# Substitutions in a minibinder against PRTRC system protein C

A methionine on one strand of the target, PRTRC system protein C from Methylophaga, lies beneath two helices of a 93-residue minibinder. All structures here are modelled, and every effect on binding is a prediction, not a measurement.

Target: MSKIKTLTCIFRSGSVQMPDPDPSMKPEQVKELYSANHQHLANAVVEGPSTQGDYMVYEFVPAPVKTKG

Starting design: SAALIRSIRTVLNAIDWIVESARAHREVARLTRDLDAAGGSIRLLIRVLRGIRRLIRAAYRAETRASDRRVLQDVGERVESWIEDLEEELRAQ

Predicted structure:
């Protein structure tokens, strides 16, 4: 009998890995949810997805900060 | 199974994030509703997966970013594997 391999969604910010809180939520909604306890995420952008083994990974990365010069 | 259903939704969410056209987004929404309606029915899940496979193929042809094309290829292979596994399970009934 076949063993069906599954795929798990996770979110990452730097070295911090966060679980998928609700598969019906879009990645932007997940970022907004986690920004309540991770203030730097308020200005982050969503990058990805990427597949890493049995994981589907989205990264929350800092938005570029520009200095006029 | 619940794990497979979650995995299929994970694939649908990834496709939705990658695609840019309103038509593709509407197709993701339709397939998501079909997934919810399938429950645990093997026959209905296969039908949904075949629709996702078609959407992946169309998205792959339209997409130019290498990272997005890599993801579409990877999820396409996974969807094909799931279809084959479910078809085998259906024949065993």
């Amino acid at each position: 009998m076949s063993k069906i391999k599954t795929l798990t969604c996770i979110f990452r910010s730097g070295s911090v890995q966060m679980p998928d809180p609700d598969p019906s939520m879009k990645p932007e909604q997940v970022k907004e949810l986690y920004s309540a306890n991770h203030q730097h995420l308020a200005n982050a952008v969503v990058e990805g997805p990427s597949t890493q083994g049995d994981y589907m990974v989205y990264e929350f990365v800092p938005a570029p900060v520009k200095t006029k010069g | 199974s619940a794990a497979l259903i979650r995995s299929i939704r994970t694939v649908l969410n990834a496709i939705d994030w990658i695609v840019e056209s309103a038509r593709a987004h509407r197709e993701v929404a339709r397939l998501t509703r079909d997934l919810d309606a399938a429950g645990g029915s093997i026959r209905l899940l296969i039908r949904v997966l075949r629709g996702i496979r078609r959407l992946i193929r169309a998205a792959y042809r339209a997409e130019t970013r290498a990272s997005d094309r890599r993801v579409l290829q990877d999820v396409g292979e996974r969807v094909e594997s799931w279809i084959e596994d479910l078809e085998e399970e259906l024949r065993a009934q």

Binder helices 1 and 4 both touch that methionine, M56, and the target's nearby L7 and P49. Each mutant is built on, and compared with, the best design so far.

## 1. R78Y

Binder R78, in helix 4, forms a salt bridge with target D54 and hydrogen-bonds to the T6 backbone. Tyrosine is predicted to stabilize the complex and is carried forward. It hydrogen-bonds to D54 and lies against target K5 and L7, so the gain may come from added packing.

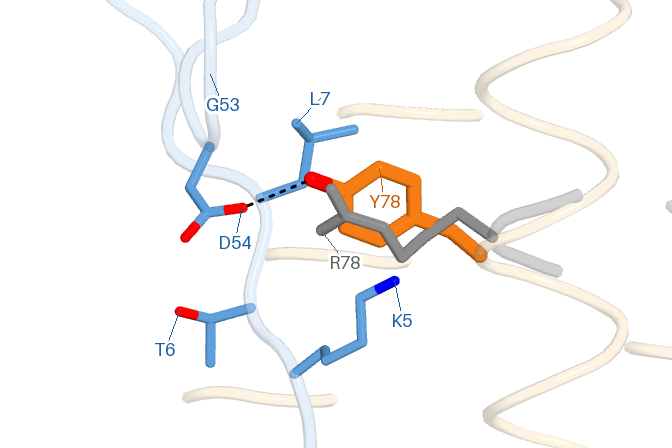
R78Y near target K5, L7 and D54, with the old side chain gray, the new one orange and target residues blue. Here and below, any dashes link polar atoms that lie close in one sampled model; the text counts only contacts that most of the models share.

## 2. T10I

In helix 1, binder T10 sits against target L7, C9 and M56. The isoleucine mutant ranks lower. It retains these neighbors and reaches target T8, so the contacts do not explain the drop.

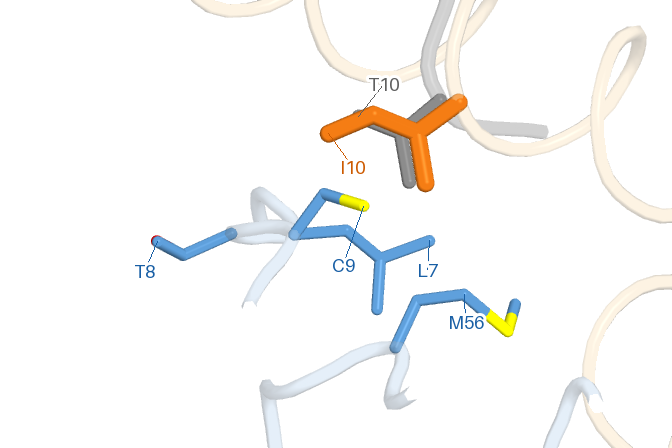
T10I with target L7, T8, C9 and M56.

## 3. I18W and Y78G

Binder I18, in helix 1, rests on target P49, while Y78 engages K5, L7 and D54. The pair of substitutions is predicted to be severely damaging. W18 still meets P49, but G78 only grazes target I4, and binder V71 loses P49 and M56. Removing the ring plausibly loosens helix 4, though the tryptophan may share the blame.

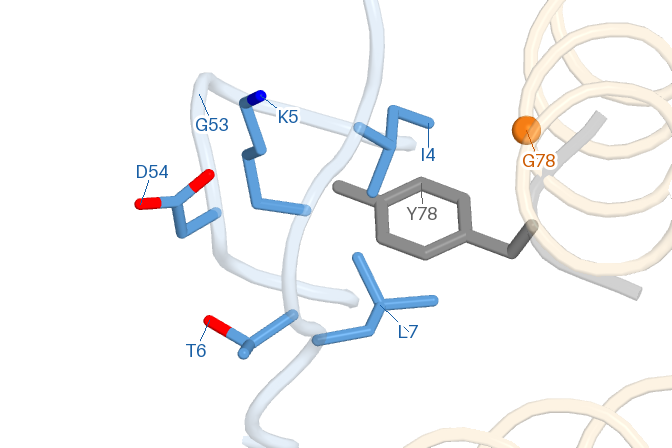
Y78G with target I4, K5, L7 and D54.

## 4. T10K and V71Y

Binder T10 touches target L7, C9 and M56, and V71, in helix 4, covers P49 and M56. The predicted effect is negative. K10 leaves L7 and reaches a target loop, pairing with D20 and the D22 and M25 backbones, while Y71 adds target S50 and T51. Binder S7 and W17 lose packing, suggesting that one or both larger side chains shift helix 1.

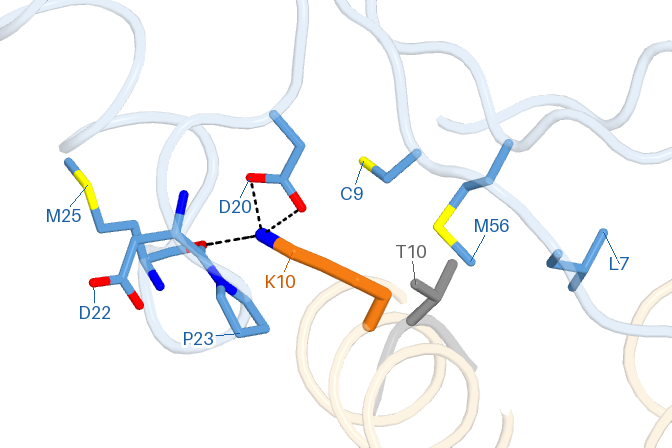
T10K with target L7, D20, D22, M25 and M56.

## 5. L4R

Binder L4, early in helix 1, leans on target I4. Arginine is predicted to be tolerated, with no real change, and is not kept. It hardly reaches I4, so this peripheral contact probably contributes little.

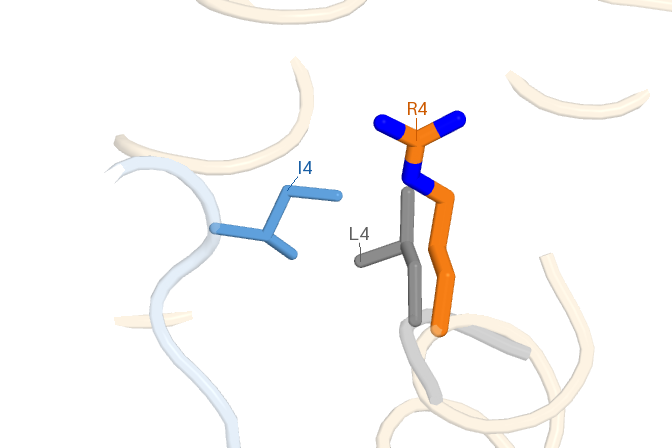
L4R beside target I4.

## 6. T10S

This substitution removes a methyl group from binder T10, which lies on target L7, C9 and M56. The mutant ranks far lower. Serine only brushes those residues, and binder V71 loses M56. With isoleucine also worse, the site seems to suit threonine's particular size and polarity.

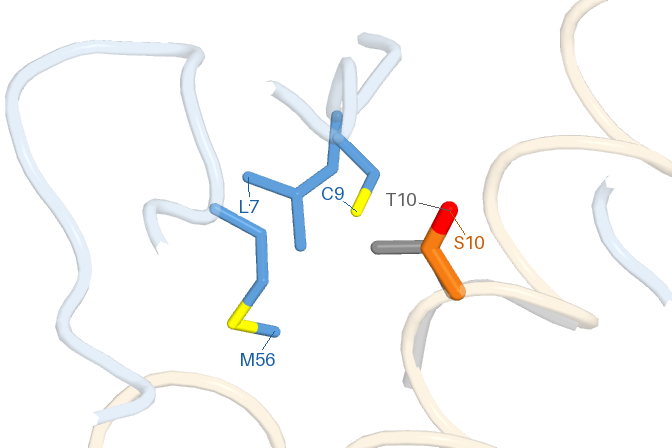
T10S with target L7, C9 and M56.

## 7. D74F

Binder D74, in helix 4, touches and hydrogen-bonds to target T51. Phenylalanine is predicted to destabilize the complex strongly. Its ring contacts target L7, T51 and D54, but the T51 hydrogen bond disappears, as does the one from binder Y78 to D54. Nonpolar bulk apparently cannot replace these polar links.

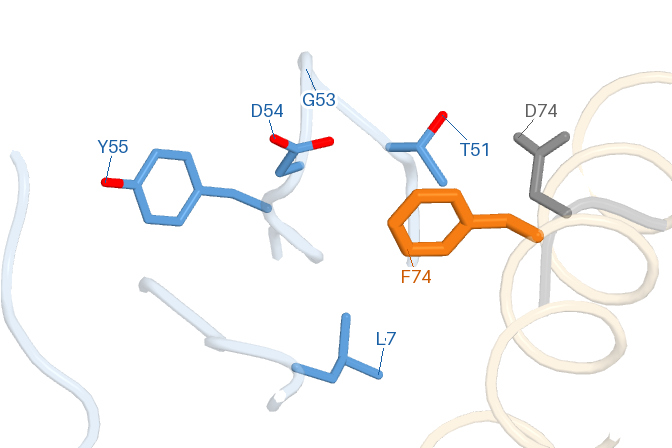
D74F with target L7, T51 and D54.

## 8. A14P

Binder A14, within helix 1, touches target M56. With proline, the predicted effect is strongly negative. P14 contacts target P49 and M56, but binder S7, T10 and I18 each lose packing. Proline lacks the amide hydrogen that a helix relies on, and it probably distorts this one.

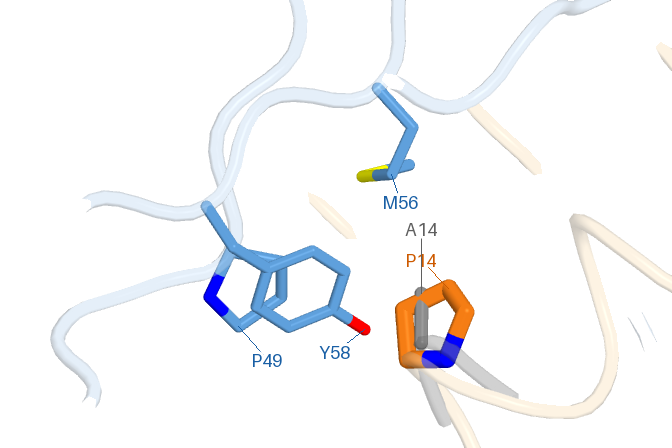
A14P with target P49, M56 and Y58.

## 9. W17F and D68Y

Binder W17, in helix 1, lies among target P27, V46, P49 and Y58 and hydrogen-bonds to the G48 backbone. D68, in helix 4, has no consistent partner. Together the substitutions are predicted to be advantageous, and both are kept. F17 occupies the same patch and also touches target E28 and G48, while Y68 rests on G48 and hydrogen-bonds to its backbone. The two rings may cover this surface better, but their contributions cannot be separated.

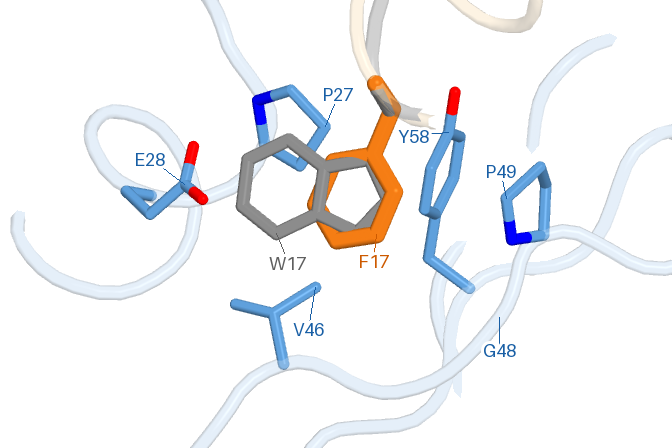
W17F with target P27, V46, G48, P49 and Y58.

## 10. N13R

Binder N13, in helix 1, hydrogen-bonds to the backbone of target P23. The arginine mutant ranks higher and becomes the best design so far. R13 forms a salt bridge with target D20, hydrogen-bonds to the D22 and M25 backbones, and lies along P23 and P27. Its length and positive charge likely suit this acidic loop. K10 reached the same loop without a net gain, but it gave up L7 and came with another substitution.

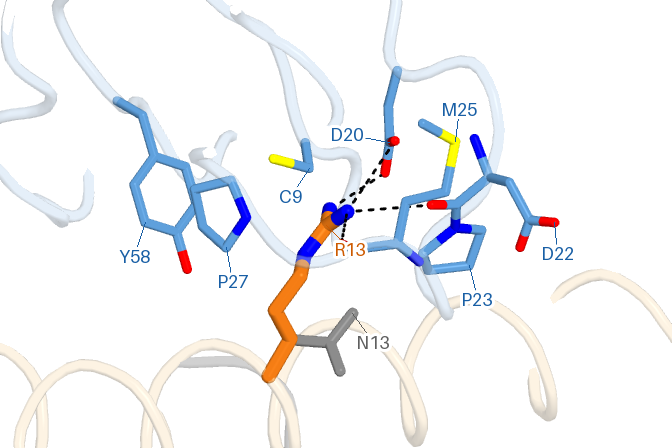
N13R with target D20, D22, P23, M25 and P27.

## 11. D85S

Binder D85, late in helix 4, touches target I4. The predicted effect of serine is neutral, and aspartate stays. S85 makes the same contact, so the charge seems unimportant.

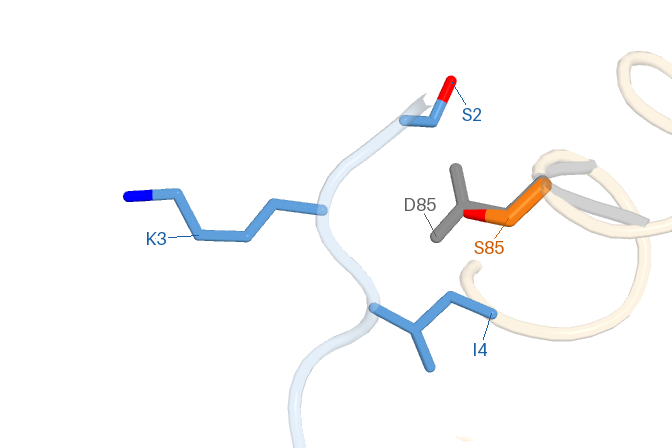
D85S near target S2, K3 and I4.

## 12. Y78F

Binder Y78 lies against target K5 and L7 and hydrogen-bonds to D54. Phenylalanine ranks about level and is not adopted. It packs against K5, L7 and D54 without the hydrogen bond, suggesting that the hydroxyl is dispensable.

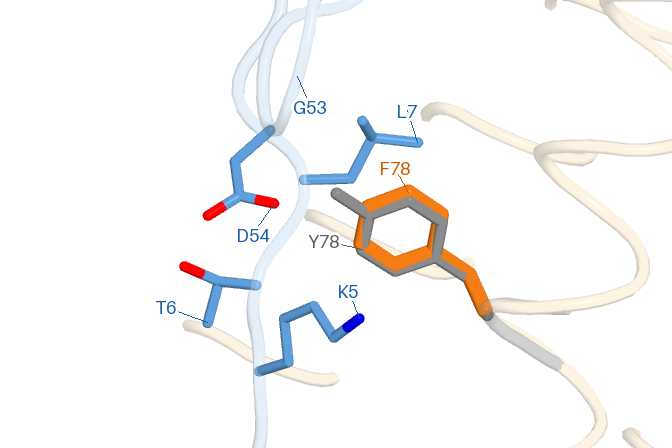
Y78F with target K5, L7 and D54.

## 13. S7R and R13A

In helix 1, binder S7 touches target L7 and hydrogen-bonds to its backbone, while R13 holds the D20 loop. This mutant is predicted to destabilize the complex greatly. R7 moves onto target T6, and A13 only skims P23 and Y58. Losing the salt bridge and backbone bonds of R13 is a likely cause, although R7 may contribute.

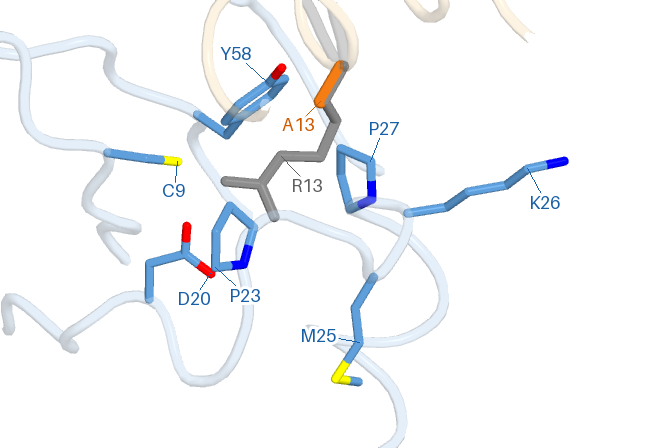
R13A with target D20, P23, M25 and Y58.

## 14. R9E

Binder R9, in helix 1, rests on target P23. Reversing its charge leaves the ranking essentially unchanged, and arginine remains. E9 also meets P23, a contact that probably depends on the side chain's carbon atoms.

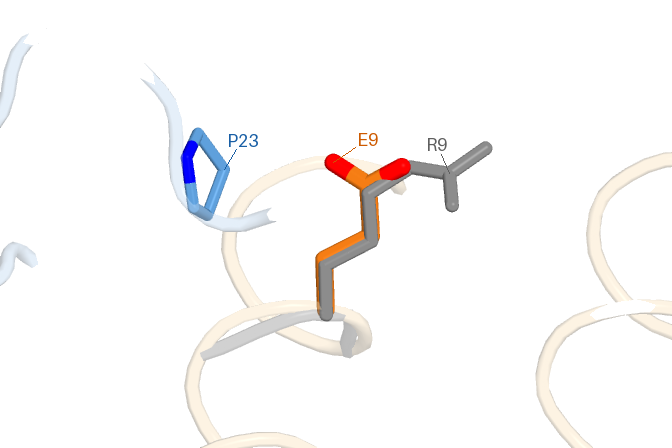
R9E beside target P23.

## 15. Y78R

Binder Y78, which engages target K5, L7 and D54, returns to its starting identity. The reversion is predicted to be tolerated, without gain, so tyrosine stays. R78 restores the D54 salt bridge and hydrogen-bonds to the target's T6 and G53 backbones. Tyrosine's earlier advantage may depend on the surrounding design, which has since changed at positions 13, 17 and 68.

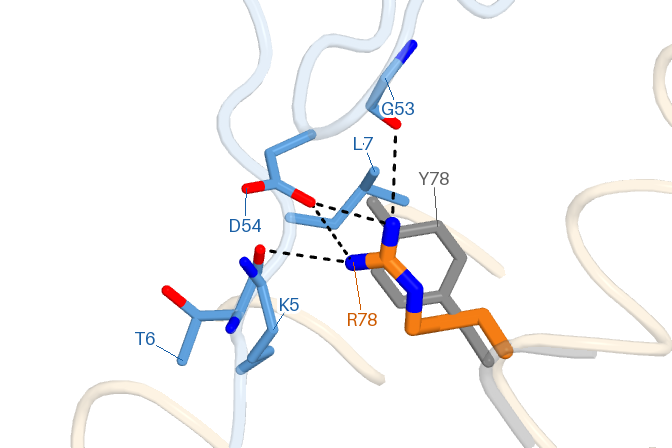
Y78R with target T6, G53 and D54.

## 16. S7P

Binder S7 touches target L7 and hydrogen-bonds to its backbone. Proline makes little predicted difference and is not kept. P7 scarcely contacts L7, so the serine's interactions seem expendable. Proline may be less disruptive here than at position 14 because it is nearer the start of the helix.

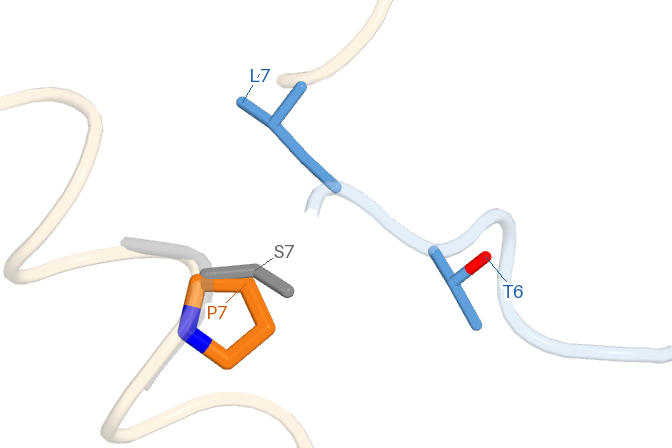
S7P with target T6 and L7.

## The final design

The best design overall is mutant 10, which carries N13R, W17F, D68Y and R78Y. It ranks far higher than the start, and its interface is predicted with confidence.

Final design: SAALIRSIRTVLRAIDFIVESARAHREVARLTRDLDAAGGSIRLLIRVLRGIRRLIRAAYRAETRASYRRVLQDVGEYVESWIEDLEEELRAQ

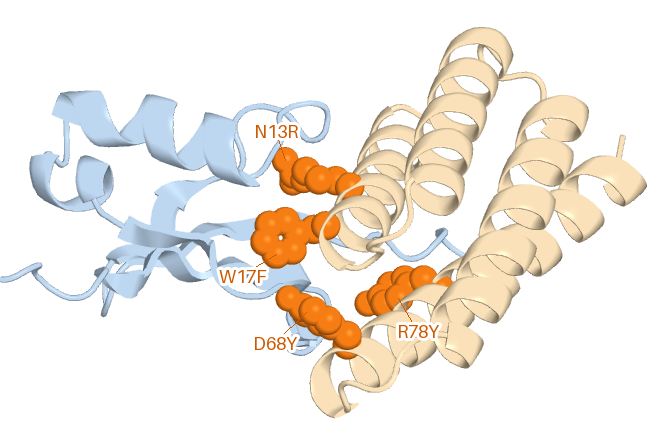
The final complex, with the target pale blue, the binder pale orange and side chains that differ from the start as orange spheres.

## What this target wants

On binder helix 1, the predictions favor threonine at 10 and alanine at 14 against target M56, and arginine at 13 for the D20 loop. They favor phenylalanine at 17 together with tyrosine at 68, around target G48 and P49.

On helix 4, the favored design retains valine at 71 over target P49 and M56, and aspartate at 74 to hydrogen-bond to T51. Position 78 appears to need a large side chain that reaches target D54, with tyrosine, phenylalanine and arginine comparable in the final context. Binder positions 4, 7, 9 and 85 each accept the single substitution tried.

The predictions argue against shrinking or enlarging T10, proline at 14 and phenylalanine at 74. Truncating R13 or Y78 also looks risky, though each was tested only alongside another substitution.